Q: The target is a Staphostatin A superfamily protein, with this sequence: MTQFEIINIIDVNPYSPNSSFLNVLEGNWFPKNFDTAPLKFVFNETMQPSYYCTKLDTNQRTIVLTEKSTLSIVIEICIINPNKIIFNLININAIGASPKMIFER

The starting binder is this nanobody: ELQLVESGGGLVQAGGSLTVSCAASGFTFDNYIDIWSRQAPGKERELVATISDQGITVYADTVKGRFTISRDNAKNTLYLQMNSLKPEDTAMYYCARVDFSSGRYKYWGQGTQVTVSG

Backbone model:
Amino acid sequence: MTQFEIINIIDVNPYSPNSSFLNVLEGNWFPKNFDTAPLKFVFNETMQPSYYCTKLDTNQRTIVLTEKSTLSIVIEICIINPNKIIFNLININAIGASPKMIFER
Amino acid sequence: ELQLVESGGGLVQAGGSLTVSCAASGFTFDNYIDIWSRQAPGKERELVATISDQGITVYADTVKGRFTISRDNAKNTLYLQMNSLKPEDTAMYYCARVDFSSGRYKYWGQGTQVTVSG
């Protein structure tokens, strides 16, 4: 029932590719190697954005998102292909390491 | 092992300016985010500013327009330039690096005290 949602991404990197690279993420993603909630990216212009894109590297196919409200959640995403991503959520204030999760669709 | 050492804290009057530094020694990585955070007595630690390895900066609303985060890659040193300081900026300031490539995510310094009087 509970789903992790990322609502809109502010791309503030002047050297980033256009938003078409980020658009591949839109929609629902389902966990493969961990028993965790599904992931959803919602791109809806009427909703307040929840994350900054603080790094985007199309050569390495990696994206780093930083939570807008507190800056304390940082997410690294590696896009393996249009149907498979690696998702690494880091709470800067939490103790311990976070696992890398595989999501597919 | 990566070590982070903050310096440059001190006593400054309200409205004044101060720059704190964070020298990093050890491994250098291409996939990271650097952070300044702060903790005032009796309060939770709050993030103040971040800068990515691509140079993208974001700021907490409480410091936006007054503080500037920067990094000198040649010296592996992170800076926080603080202008228009207020008594509520009084805190222990910590730098951190979130490293995505080593399997260890966070490295913290020991902090430097900034005290704003007046």

A: All structures and binding effects discussed here are predictions, not experimental findings.

Q: What is the expected binding outcome of the binder swap V58N?

A: Probably little change. In CDR2, V58 rests against target Y52 and L71. Asparagine keeps Y52 and trades L71 for target T54, while binder I35 and L47 lose touch with target I92. Binder S52 also exchanges its hydrogen bond to the T54 backbone for contact with target K55. A polar residue of similar size seems tolerated, but the starting design remains the parent, on which the next swap is made.

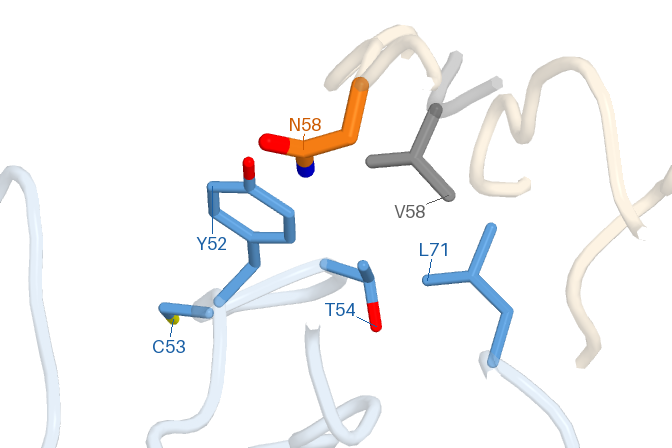
V58N beside target Y52, T54 and L71, with the old side chain gray, the new one orange and target residues blue. The close-ups each come from a single predicted structure, whose polar contacts are dashed; the text goes by what most predictions agree on, which may be fewer bonds.

Q: If D53N were the only difference from the parent, would binding remain the same?

A: No, it is predicted to decrease. D53 in CDR2 lies against target K55 and forms a salt bridge with it. Asparagine has nearly the same shape but no charge, which suggests that the charge matters. The design cannot be placed reliably on the target, so its contacts are unknown. D53 stays.

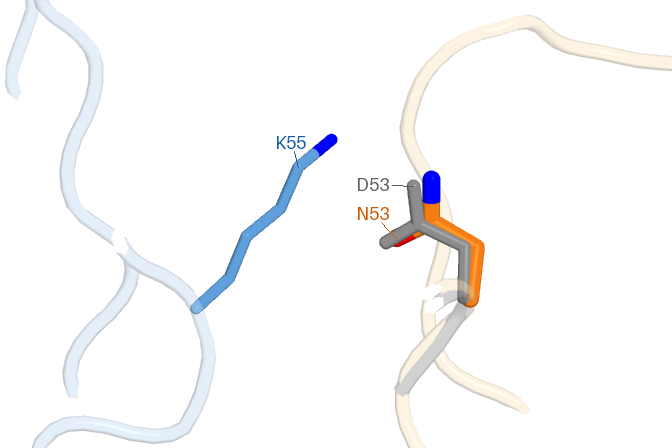
D53N near target K55, with the variant laid onto the parent's pose.

Q: Is V58G a gain-of-affinity swap?

A: No, it reduces predicted affinity. Glycine has no side chain to offer target Y52 and L71, and it may also loosen the backbone. Either could explain the loss, though the new binding geometry is uncertain. The parent keeps valine.

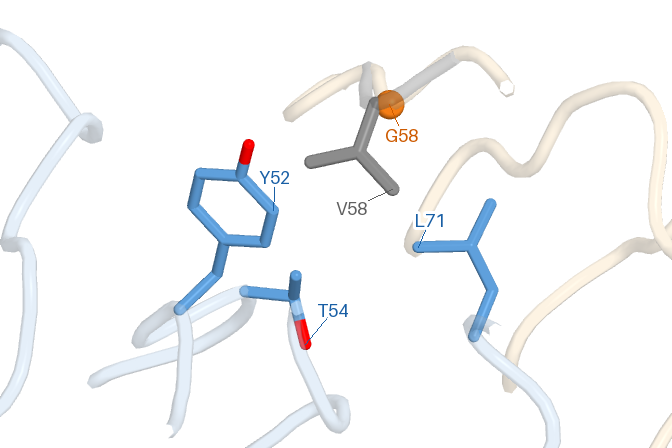
V58G laid onto the parent's pose, with target Y52, T54 and L71.

Q: What is the expected outcome of F100L?

A: Probably improved binding. F100 in CDR3 touches target V64, V74, E76 and I90. Leucine keeps V64 and I90, and its backbone hydrogen-bonds to target N88. Elsewhere, binder T50 meets target L71, while binder I33, V98 and K106 lose contacts with target V64, I90 and N91, respectively. A smaller aliphatic group may fit these hydrophobic strand residues more comfortably than a rigid ring. This design becomes the parent.

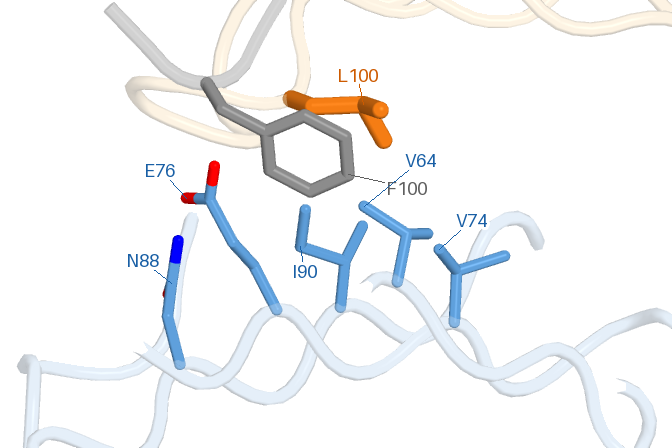
F100L among target V64, V74, E76, N88 and I90.

Q: With L100Y as the only change, would binding hold steady?

A: No, it is expected to fall. Tyrosine keeps the contacts with target V64 and N88 but leaves I90, instead touching E76 and hydrogen-bonding to K55. Binder N31 loses its hydrogen bond to that same E76, and binder L47 and I56 lose some contact too. The bulky polar ring may disturb its neighbours more than its new bond repays. L100 stays.

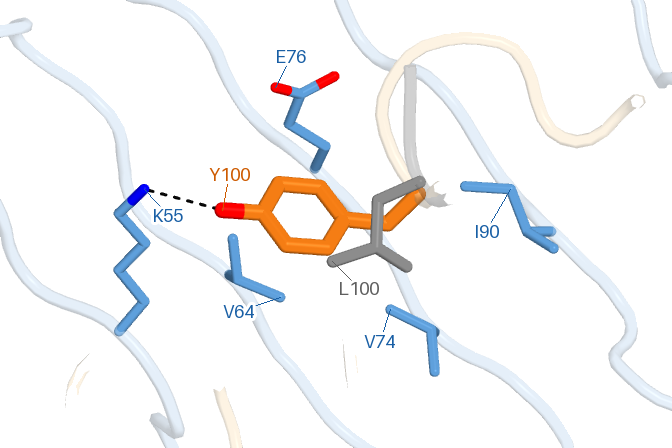
L100Y with target K55, V64, V74, E76 and I90.

Q: Does K106W raise affinity?

A: No, predicted affinity drops sharply. K106 in CDR3 lies along target I92 and hydrogen-bonds to the backbone of target A94 and G96. Lysine suits such a loop, with a slender chain for packing and an amine for backbone carbonyls. Tryptophan probably cannot do both, although there is no dependable pose to confirm it. The parent keeps K106.

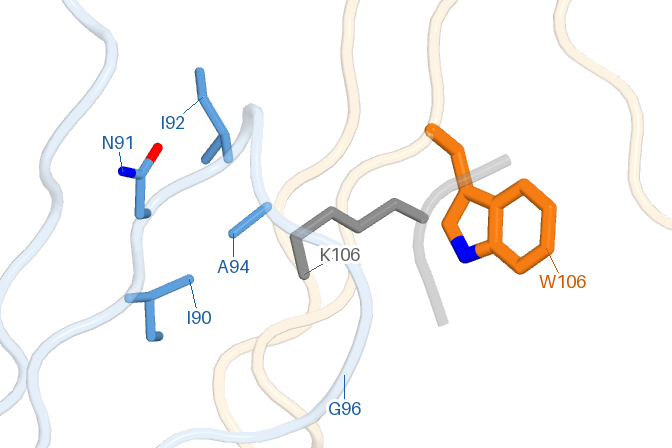
K106W beside target I90, N91, I92, A94 and G96.

Q: What should be expected from R104G?

A: Probably stronger binding. R104 in CDR3 only grazes target A97, and glycine just brushes target I90, G96 and A97. Its neighbours change more: binder G103 gains a backbone-to-backbone hydrogen bond with target S98, and K106 regains its bond to the target N91 backbone, though L100 loses its bond to target N88. Glycine's flexibility may let CDR3 settle against the target loop. The new parent carries F100L and R104G.

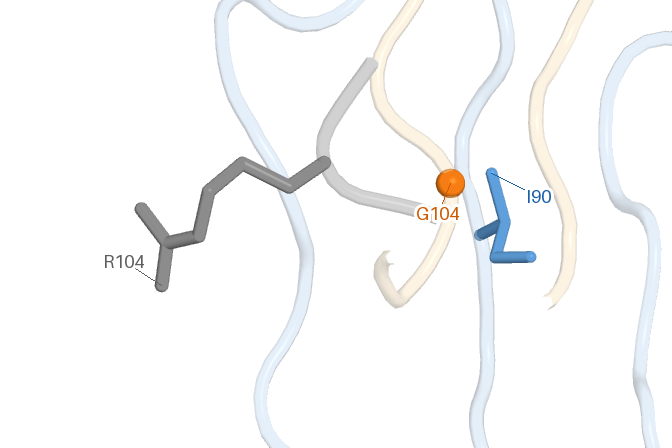
R104G near target I90, with the old binder laid onto the new pose.

Q: If T50Y were the only difference, would binding stay the same?

A: No, it is predicted to weaken greatly. T50 in CDR2 touches target L71. Tyrosine instead contacts target T54 and T66 and hydrogen-bonds to both, while binder L100 loses target V64. Those contacts do not readily explain so large a loss, though the ring may be too bulky for the space. T50 stays.

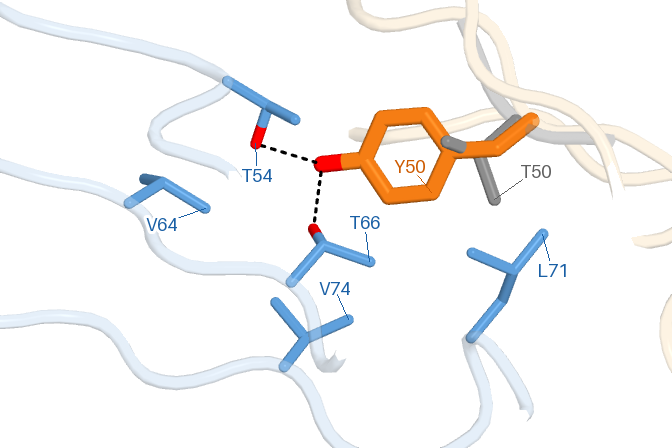
T50Y among target T54, V64, T66, L71 and V74.

Q: Is I56E a gain-of-affinity swap?

A: No, it lowers computed affinity. I56 in CDR2 sits against target N13 and T54, and glutamate retains only T54. Replacing a branched hydrophobic group with a charge that finds no partner probably costs both packing and hydration. The parent keeps isoleucine.

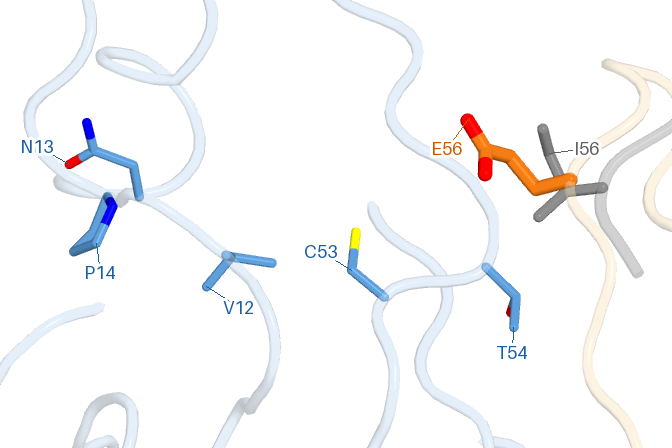
I56E with target V12, N13, P14, C53 and T54.

Q: What is the expected outcome of K106Y?

A: Probably much weaker binding. In this parent, the lysine hydrogen-bonds to the backbone of target N91, A94 and G96. Tyrosine still leans on target I92 and bonds to the I92 and A94 backbone, but it gives up N91 and G96. The link from binder G103 to target S98 also disappears. Together with K106W, this suggests that the loop favors a flexible, charged donor over an aromatic ring. K106 stays.

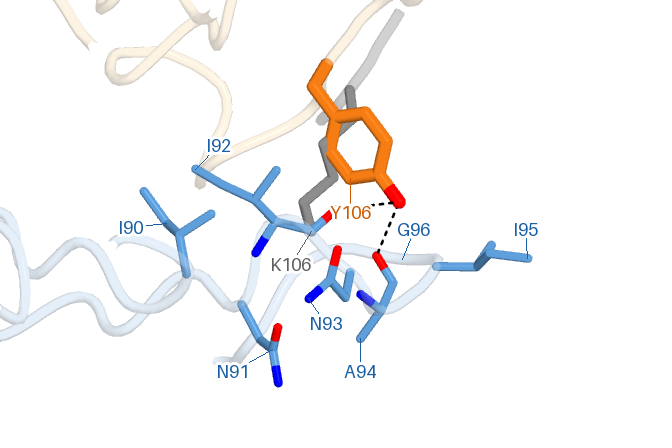
K106Y alongside the target stretch from I90 to G96.

Q: Would binding remain the same with V58L alone?

A: Yes, it is predicted to stay about level. Valine now touches target Y52, T54 and L71. Leucine keeps these and adds target T66, while binder V98 loses target I92. There appears to be room for a larger side chain but no clear reward, so the parent is unchanged.

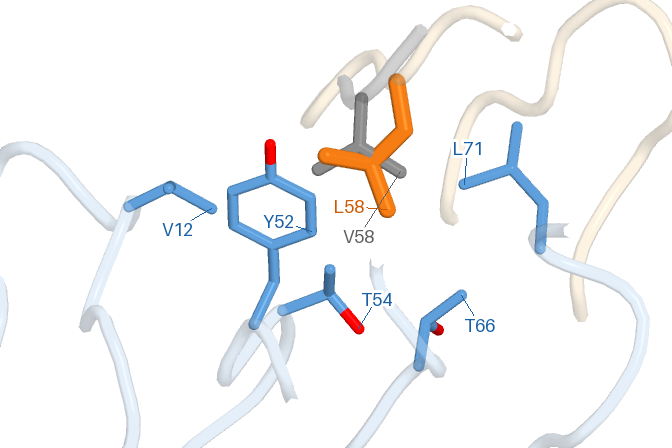
V58L with target V12, Y52, T54, T66 and L71.

Q: Does D30Y improve affinity?

A: No, predicted affinity is essentially unchanged. D30 in CDR1 only skims target K55, and tyrosine makes no lasting contact with the target. The position seems to lie at the rim, where even a large chemical change matters little. D30 stays.

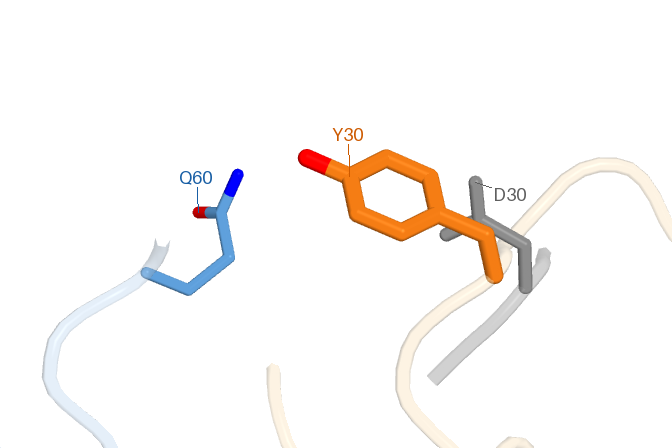
D30Y shown with target Q60.

Q: What outcome is expected for N31D?

A: Probably unchanged binding. N31 in CDR1 hydrogen-bonds to target K55 and E76, as an amide can both accept and donate. Aspartate forms a salt bridge with K55 but brings a negative charge close to E76, and binder L100 loses target V64. Attraction and repulsion may roughly cancel. The parent keeps N31.

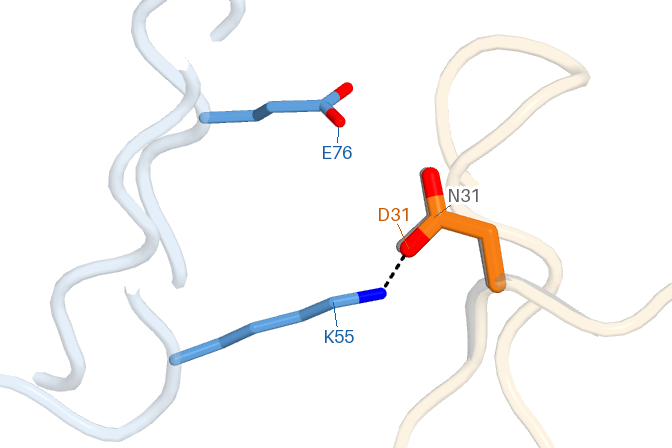
N31D beside target K55 and E76.

Q: If D53E were the only difference, would binding remain the same?

A: Yes, the prediction is about the same. Glutamate preserves the salt bridge with target K55, although binder N31 and Q54 lose their contacts with that lysine and binder S52 loses its bond to target T54. Set beside D53N, this suggests that charge matters more here than length. D53 is retained.

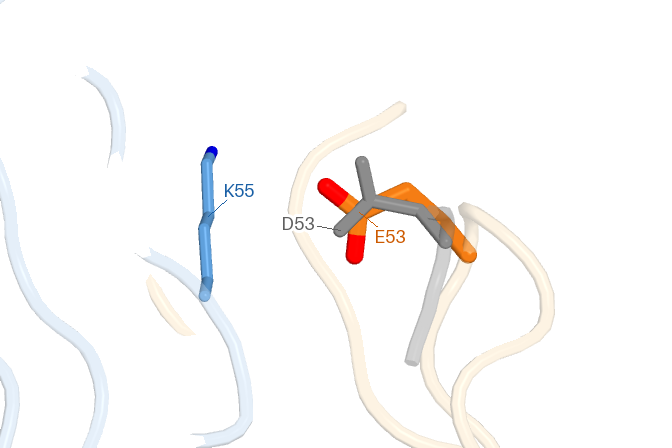
D53E next to target K55.

Q: Is I35H a gain-of-affinity swap?

A: No, modelled affinity hardly moves. I35 in CDR1 touches target I92, and histidine does too. Either side chain seems able to supply this contact, and the parent keeps isoleucine.

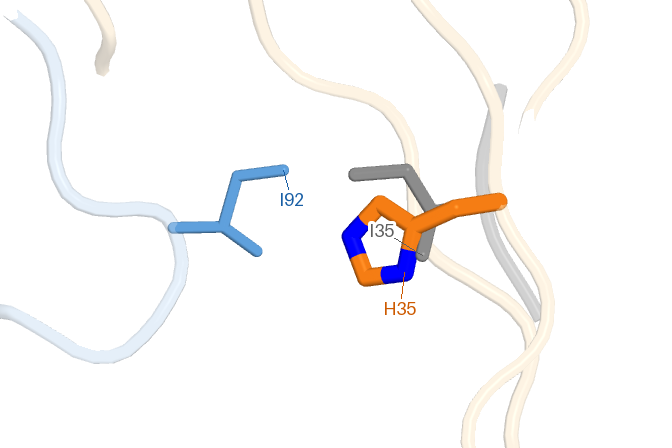
I35H next to target I92.

Q: What is the expected binding outcome of I33L?

A: Probably improved binding. I33 in CDR1 makes only glancing contact with target T54, V64 and V74, whereas leucine settles against V64 and V74. Binder V58 also gains target T66, while binder T50 loses target L71. Leucine has the same volume as isoleucine but branches farther from the backbone, which may help it reach the hydrophobic patch. I33L joins F100L and R104G in the parent.

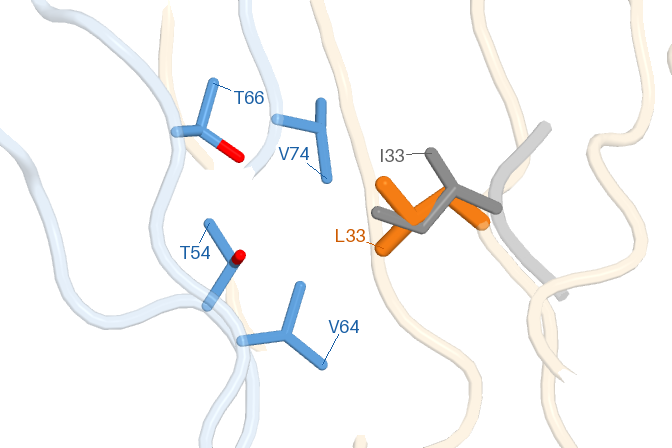
I33L among target T54, V64, T66 and V74.

Q: Would V58A on its own leave binding the same?

A: No, it is predicted to decrease. Valine spans target Y52, T54, T66 and L71, but alanine reaches only Y52. Binder T50 regains target L71, while binder L33 loses target V64. Since glycine also fares worse and asparagine and leucine are tolerated, the position seems to need enough bulk more than strict hydrophobicity. V58 stays.

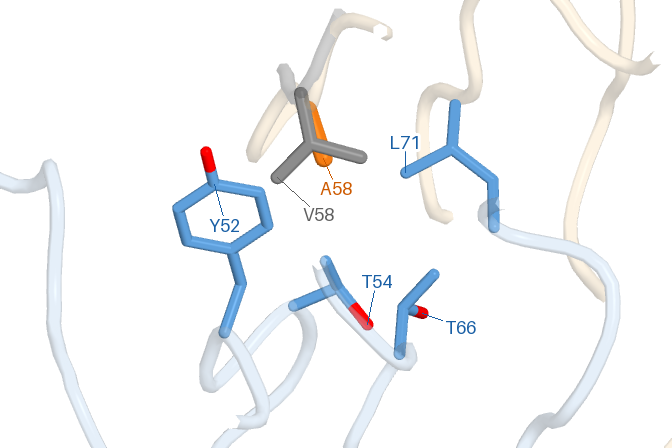
V58A with target Y52, T54, T66 and L71.

Q: Does Q54E increase affinity?

A: No, it reduces predicted affinity. Q54 in CDR2 lies against target K55 and hydrogen-bonds to the target L56 backbone. Glutamate keeps the K55 contact without forming a salt bridge and loses the hydrogen bond, while binder L33 loses target V64. Glutamine probably donates to a backbone carbonyl, which a carboxylate cannot do. The parent keeps Q54.

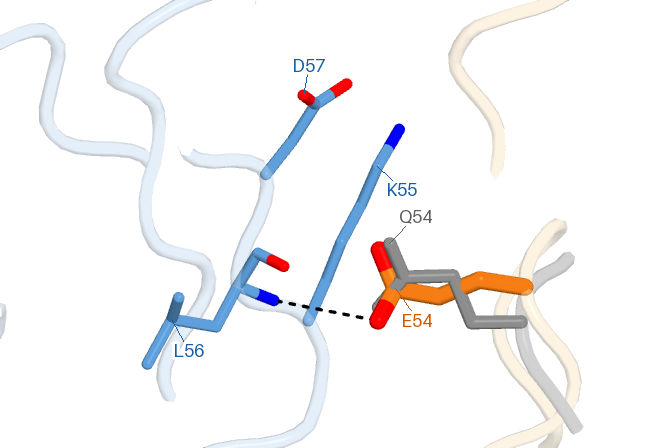
Q54E beside target K55, L56 and D57.

Q: Which design is best overall?

A: The one carrying I33L, F100L and R104G. It is predicted to bind far better than the start, and its interface is modelled with confidence. Its sequence is: ELQLVESGGGLVQAGGSLTVSCAASGFTFDNYLDIWSRQAPGKERELVATISDQGITVYADTVKGRFTISRDNAKNTLYLQMNSLKPEDTAMYYCARVDLSSGGYKYWGQGTQVTVSG

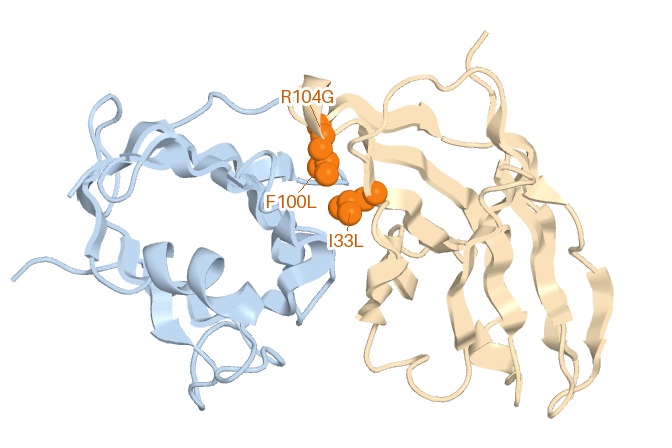
The whole final complex, with the target pale blue, the binder pale orange and side chains that differ from the start as orange spheres.

Q: What does this target want from a binder?

A: The predictions favor well-fitted aliphatic side chains against the target's strands: leucine at binder position 33 over target V64 and V74, and leucine at 100 beside V64. Binder position 58 needs roughly valine's bulk or a little more to cover the surface around target Y52 and T54.

At the target loop, they favor lysine at binder 106, bonding to the backbone of N91, A94 and G96, with glycine nearby at 104. Binder I35, L47, V98 and W108 gather around target I92, though of these only position 35 is varied.

Around target K55, they favor a negative charge at binder 53 and glutamine at 54, with isoleucine at 56 against target T54. Binder positions 30, 31 and 35 tolerate the swaps examined.

The changes they disfavor in the binder are aromatic rings at 50 and 106 above all, along with rings at 100, glycine or alanine at 58, loss of the charge at 53, and glutamate at 54 or 56.